The target was a VapC family toxin of a type II toxin-antitoxin system.

Target sequence: MKHYLLDTNILIYYFNGNMECAVKDKVSKLIRESFQISIISKMEFLGFPFNLQERQKAEQFVECATIRSLSDEIVQHVIDIRKGKSIKLPDAIIAATAVQYSAILVTRNTKDFKALALETYNPFDGD

Starting binder sequence: GKLSFEEKYAAFSKAFYDESEEIVQDYIDYMEKYGKNGDEEKAKAKLERRFAKLGKKLAKKFAQ

All structures and binding effects described here were predicted by computation, and none was measured.

Round 1 applied p.Tyr9Val and p.Val24Lys to the binder's first helix, and the modelled interface deteriorated sharply. Binder Tyr9 had hydrogen bonded to the backbone of target Asn9. The shorter valine still met target Ile12, Tyr13 and Phe48 but lost that bond. Binder Val24 had rested against target Leu89 and Ile93, whereas lysine gave up this packing and brought a positive charge near target Arg82. Either the lost contacts or charge repulsion could have been responsible. The starting design remained the baseline.

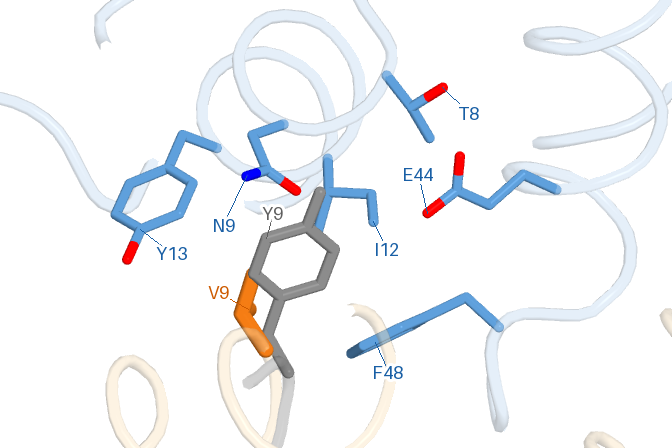
The p.Tyr9Val edit near target Asn9, Ile12, Tyr13 and Phe48, with the old side chain gray, the new one orange and target residues blue. Each close-up shows one of several predicted models, with close polar atoms joined by dashes; the text goes by what most predictions agree on, which may be fewer bonds.

Round 2 combined p.Glu6Trp, p.Ser20Tyr and p.Ile28Met, a set computed to be strongly unfavorable. In the baseline, binder Glu6 lay against target Tyr13, binder Ser20 grazed target Pro90, and binder Ile28 met target Val75 and Val78. The variant could not be placed reliably on the target, so its contacts were unknown. Crowding by the large new rings was one possible cause.

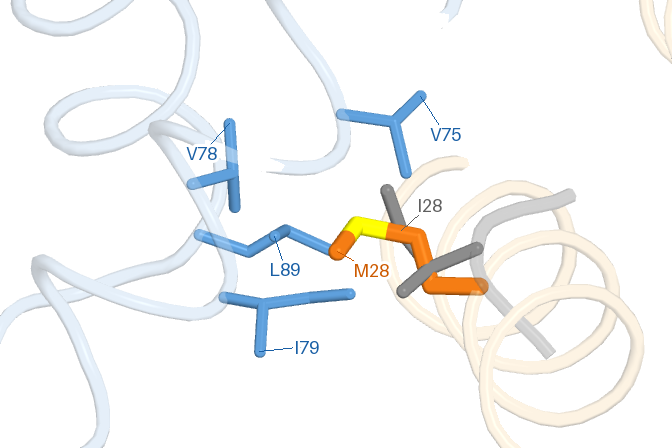
The p.Ile28Met edit beside target Val75, Val78, Ile79 and Leu89.

In round 3, p.Phe5Tyr, p.Tyr17Asp and p.Ser20Arg made the modelled interface much worse. Binder Phe5 had nestled among target Ile12, Tyr13, Asn16, Asn18 and Phe48, and binder Tyr17 had hydrogen bonded to target Asp91 while touching Glu44 and Pro90. Aspartate would plausibly be repelled by those acidic neighbors, but again no dependable binding arrangement emerged to test the idea. Like the preceding variant, this one enlarged the binder's small Ser20.

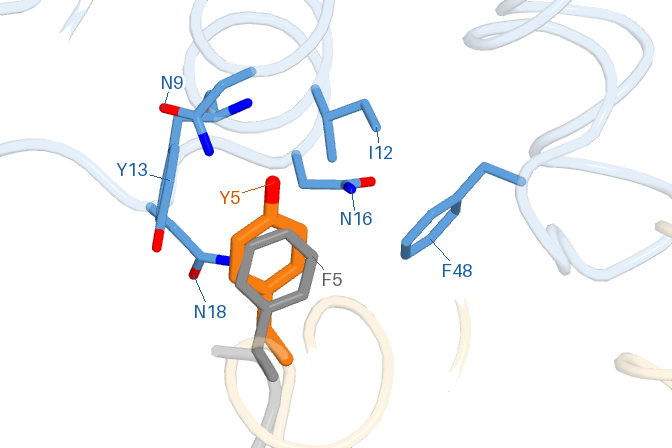
The p.Phe5Tyr edit among target Ile12, Tyr13, Asn16, Asn18 and Phe48.

Round 4 tested p.Lys44Asp alone, in the second helix, and the prediction was essentially unchanged. The lysine had only skimmed target Ser69 and Leu70, and the aspartate just reached Leu70. So marginal a position probably had little stake in the sign of its charge. The edit was not kept.

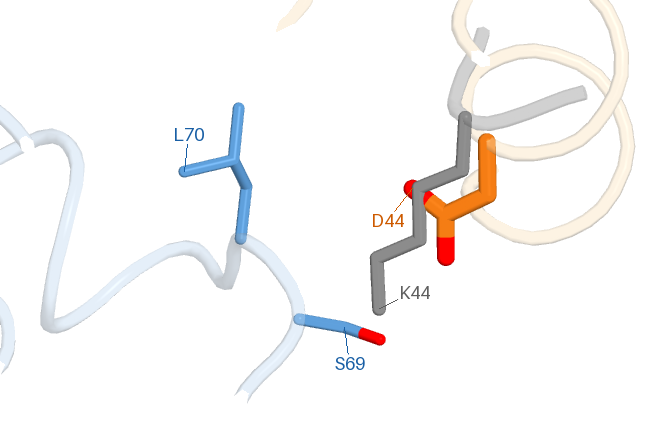
The p.Lys44Asp edit next to target Ser69 and Leu70.

The round 5 edits, p.Phe12Ala, p.Glu21Asp and p.Phe51Ala, were computed to be unfavorable. Binder Phe12 had covered target Glu44, Gly47, Phe48 and Pro49, of which alanine only brushed the proline. Binder Asp21 stayed against target Leu89 without the longer glutamate's hydrogen bond to its backbone, and binder Ala51 kept target Met43 but lost Ile40. Hydrogen bonds gained elsewhere apparently did not compensate, although the cost could not be assigned to any one edit.

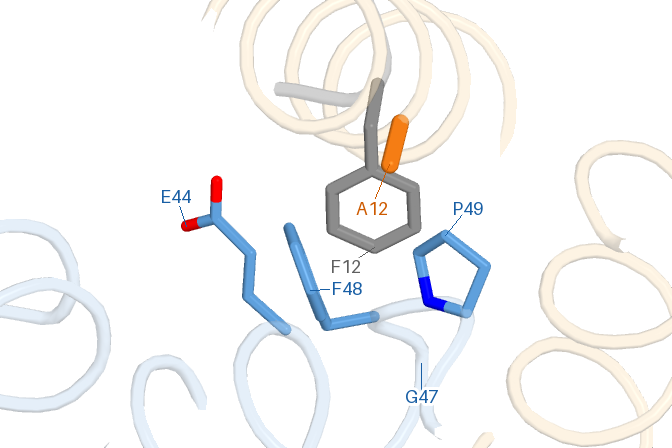
The p.Phe12Ala edit facing target Glu44, Gly47, Phe48 and Pro49.

Round 6 paired p.Glu6Asp with p.Lys44Asp and was computed to be neutral. Near the start of the first helix, binder Asp6 hydrogen bonded to target Tyr13, where glutamate had simply leaned on it. Binder position 44 stayed peripheral. A new hydrogen bond need not bring a net gain, since polar groups give up bonds to water to form it. The baseline was still the starting design.

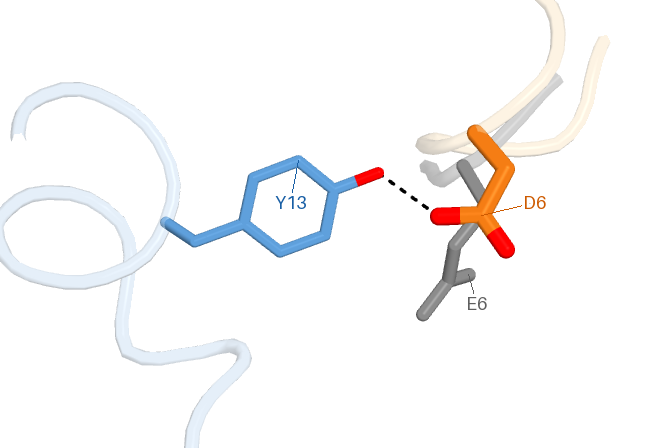
The p.Glu6Asp edit beside target Tyr13.

With p.Phe12Tyr in round 7, the modelled interface improved. The ring in the binder's first helix kept its contacts with target Glu44, Gly47, Phe48 and Pro49, while the added hydroxyl hydrogen bonded to the backbone of target Glu44 and Phe48. Because the edit came alone, the gain belonged to it, plausibly through adding polar contacts at no cost in packing. This variant became the baseline.

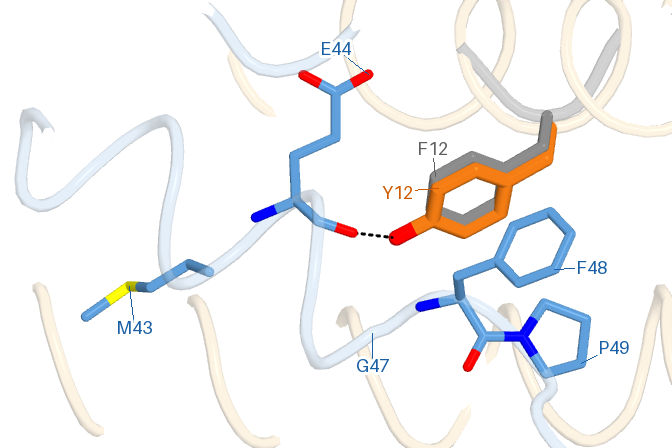
The p.Phe12Tyr edit with target Met43, Glu44, Gly47, Phe48 and Pro49.

Round 8 introduced p.Glu6Asp and p.Val24Ser, and the modelled interface held level. Binder Asp6 again bonded to target Tyr13. The small, polar Ser24 of the binder retained target Leu89 but no longer reached Ile93. Meanwhile binder Phe16 picked up target Ile40 and binder Ile28 picked up target Leu89, which may have offset the loss. Neither edit was carried forward.

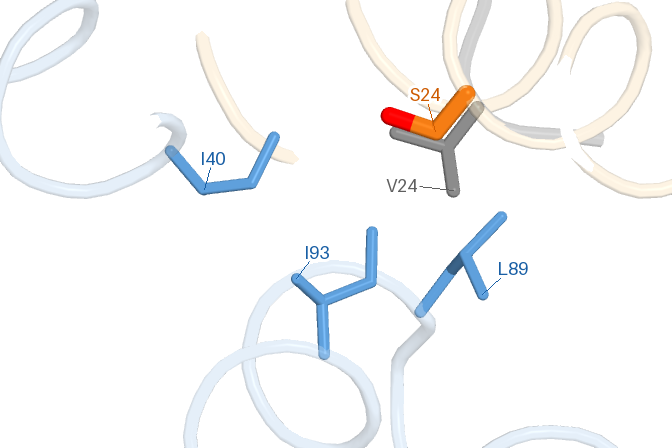
The p.Val24Ser edit near target Ile40, Leu89 and Ile93.

Round 9 brought p.Ile28Arg and p.Phe62Tyr, which together were computed to be highly unfavorable. Binder Ile28 had sat against target Val75. Arginine reached both Val75 and Ile79 on the target, but put a charge on a hydrophobic helix face, where shedding water could be costly. Near the binder's C terminus, Tyr62 failed to maintain the phenylalanine's contact with target Pro49. Binder Phe5 and Tyr9 also lost some packing, so the damage may have had several sources.

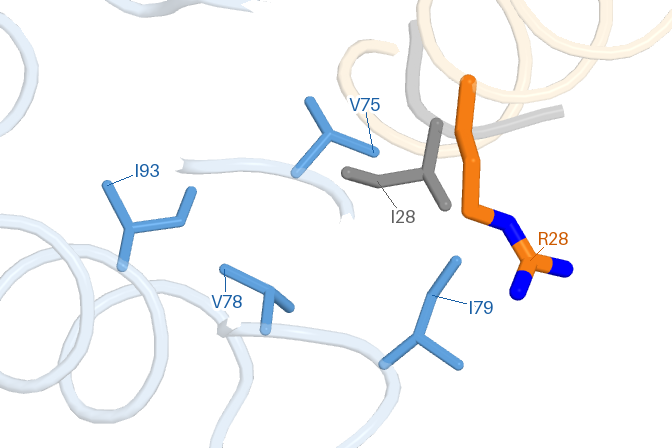
The p.Ile28Arg edit against target Val75, Val78, Ile79 and Ile93.

In round 10, p.Tyr17Trp and p.Glu21Arg left the prediction about where it was. Binder Tyr17 had touched target Lys88 and Pro90 and bonded to Asp91. Tryptophan instead lay against target Ile40, Pro90 and Ile93 and bonded to Glu44. Binder Arg21 lost the glutamate's salt bridge to target Arg82 and its bond to the target Leu89 backbone. The larger ring may have balanced those losses, or both edits may have mattered little. The baseline stayed.

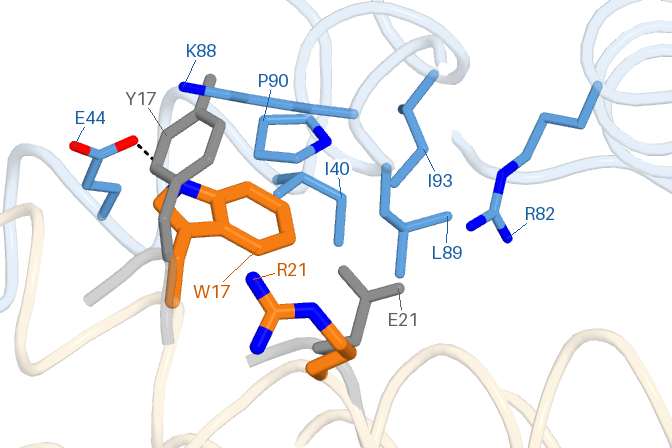
The p.Tyr17Trp and p.Glu21Arg edits amid target Ile40, Glu44, Arg82, Leu89, Pro90 and Ile93.

Round 11 joined p.Val24Ile to p.Ala59Arg, and the pair was computed to be favorable. Larger than valine by one carbon, binder Ile24 added target Ile40 and Pro90 to the existing Leu89 and Ile93 contacts. In the second helix, binder Ala59 had scarcely reached target Pro49. Arginine hydrogen bonded to the backbone of target Leu46 and met Gly47, though it also approached the like charge of target Arg55. Fuller packing, the new bond or both could have helped, and both edits entered the baseline.

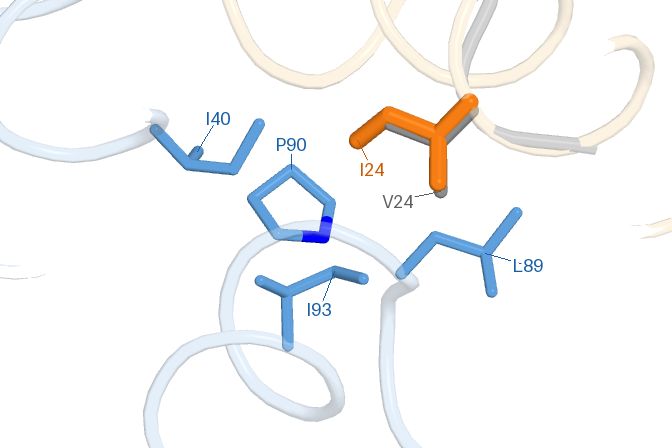
The p.Val24Ile edit among target Ile40, Leu89, Pro90 and Ile93.

After p.Ile28Ser and p.Lys44Leu in round 12, the modelled interface deteriorated severely. Binder Ser28 retained only a trace of the isoleucine's contact with target Val75, while binder Leu44 remained on the fringe near target Ser69. Since position 44 had tolerated aspartate, removal of the isoleucine was the likelier cause, although an effect of leucine was not excluded.

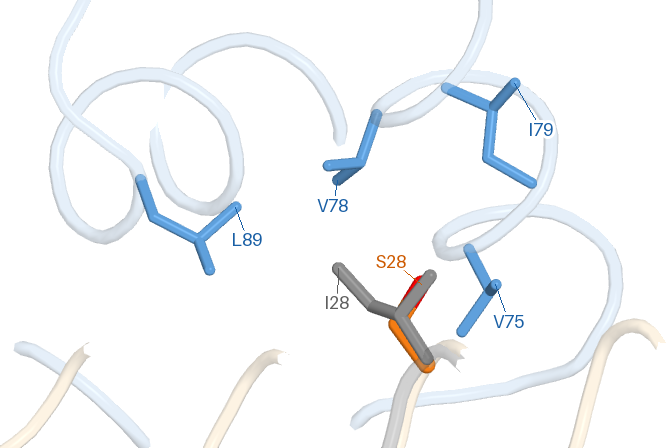
The p.Ile28Ser edit beside target Val75, Val78, Ile79 and Leu89.

Round 13 made the edits p.Glu6Asp, p.Lys8Leu and p.Phe51Leu, and the modelled interface improved. Binder Asp6 turned a glancing contact with target Tyr13 into a hydrogen bond. Binder Leu8 lay on target Phe48 and Pro49 as lysine had, but without a charge, which may have suited that nonpolar loop better. Binder Leu51 kept target Met43 and released Ile40. Elsewhere, binder Lys36 gained a salt bridge to target Glu73, and binder Glu48 reached target Ile39. Earlier variants with binder Asp6 had been neutral, pointing tentatively to the other edits. All three joined the baseline.

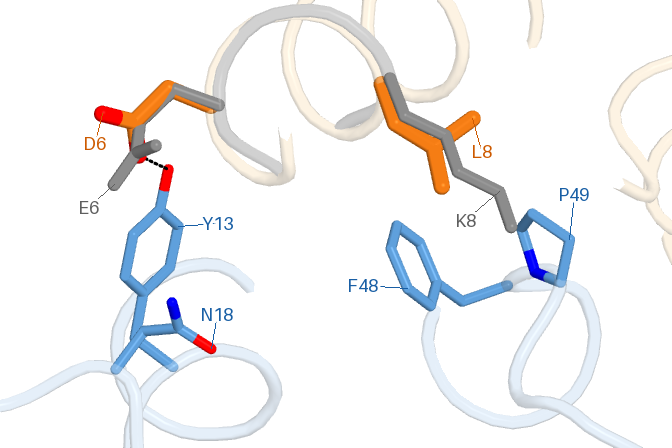
The p.Lys8Leu and p.Glu6Asp edits with target Tyr13, Asn18, Phe48 and Pro49.

Round 14 examined p.Ile24Glu by itself, with no appreciable computed effect. Glutamate lost target Ile40 and Pro90 but still lay against Leu89 and Ile93, presumably through its methylene groups, and binder Phe16 took up the contact with target Ile40. The isoleucine's extra packing therefore appeared dispensable, a caution against crediting it alone for round 11. The baseline kept Ile24.

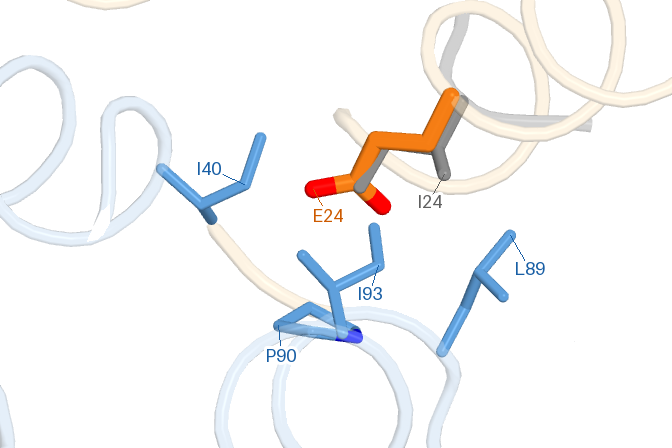
The p.Ile24Glu edit near target Ile40, Leu89, Pro90 and Ile93.

With p.Tyr27His, p.Glu32Gln and p.Glu40Pro in round 15, the modelled interface neither improved nor deteriorated noticeably. Binder His27 gave up the tyrosine's contact with target Val75 but stayed on target Leu70 and bonded to its backbone. Binder Gln32 met target Ile79 just as glutamate had, suggesting that this contact needed no charge. Binder Pro40 lost only a faint contact with target Asp72. None of these edits was retained.

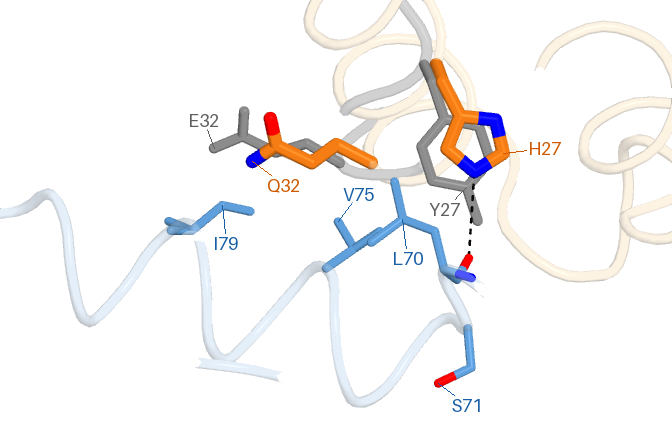
The p.Tyr27His and p.Glu32Gln edits along target Leu70, Ser71, Val75 and Ile79.

Round 16 comprised p.Leu8Lys, p.Leu51Phe and p.Arg59Ile and was computed to be unfavorable. The first two restored starting residues, with binder Lys8 bonding to the backbone of target Pro49 and binder Phe51 regaining target Ile40. Binder Ile59 touched target Gly47, but its hydrocarbon side chain could not replace the arginine's bond to the target Leu46 backbone. The salt bridge from binder Lys36 to target Glu73 also disappeared. The outcome supported the baseline's three residues as a group without separating them.

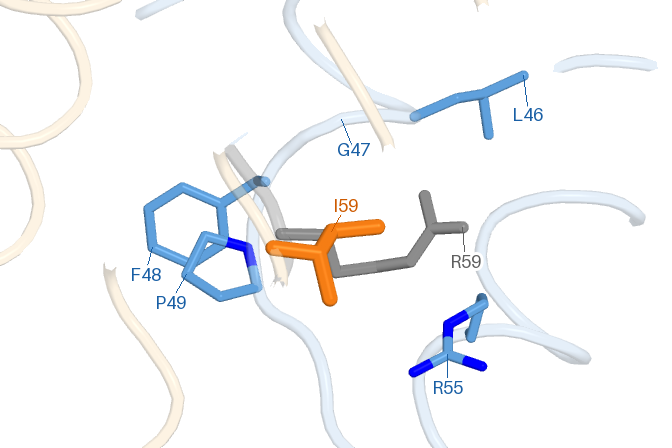
The p.Arg59Ile edit facing target Leu46, Gly47, Phe48, Pro49 and Arg55.

Round 17 tried p.Tyr12Thr, which was computed to be roughly neutral and was not adopted. Threonine kept only target Pro49, losing the ring's other packing and its bonds to the backbone of target Glu44 and Phe48. Binder Phe16 gained target Ile40 and Met43, but the contacts did not readily explain why so large a loss was tolerated. Whatever the tyrosine's bonds had contributed in round 7, they did not appear essential in this baseline.

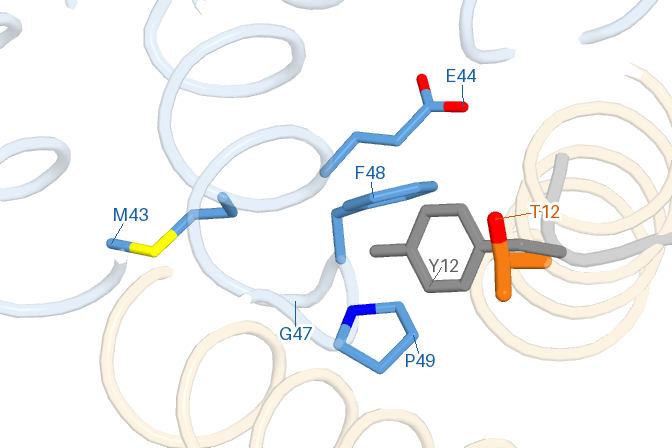
The p.Tyr12Thr edit with target Met43, Glu44, Gly47, Phe48 and Pro49.

The best design overall was the round 13 variant, carrying p.Glu6Asp, p.Lys8Leu, p.Phe12Tyr, p.Val24Ile, p.Phe51Leu and p.Ala59Arg. It was computed to be far more favorable than the start, and its interface was predicted with confidence.

Final binder sequence: GKLSFDELYAAYSKAFYDESEEIIQDYIDYMEKYGKNGDEEKAKAKLERRLAKLGKKLRKKFAQ

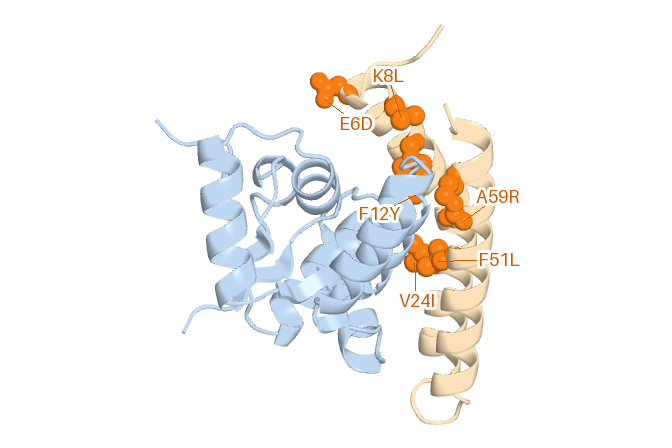
The whole final complex, with the target pale blue, the binder pale orange and side chains that differ from the start as orange spheres.

Taken together, the predictions favored a binder whose first helix laid aromatic and aliphatic side chains along the target. At one end, binder Phe5, Leu8, Tyr9 and Tyr12 covered the patch formed by target Ile12, Tyr13, Phe48 and Pro49, with binder Asp6 bonding to target Tyr13. Tyrosine in place of phenylalanine at binder position 12 was the only gain traced to a single edit, although threonine later served about as well. In the middle, binder Tyr17 and Ile24 met the target surface around Leu89 and Pro90. Position 17 accepted either tyrosine or tryptophan, both rings able to donate a hydrogen bond, and position 24 tolerated serine and glutamate. Farther along, binder Tyr27, Ile28 and Met31 supplied nonpolar surface for target Leu70, Val75 and Leu89. On the binder's second helix, the favored combination had Leu51 against target Met43 and a long donor, Arg59, reaching the target Leu46 backbone.

The predictions disfavored variants that replaced binder Ile28, put a bulky residue at position 20 or an acid at 17, paired a shortened residue 9 with a positive charge at 24, or cut both 12 and 51 down to alanine. Each of those warnings came from combined edits, so they applied most firmly to the combinations tested.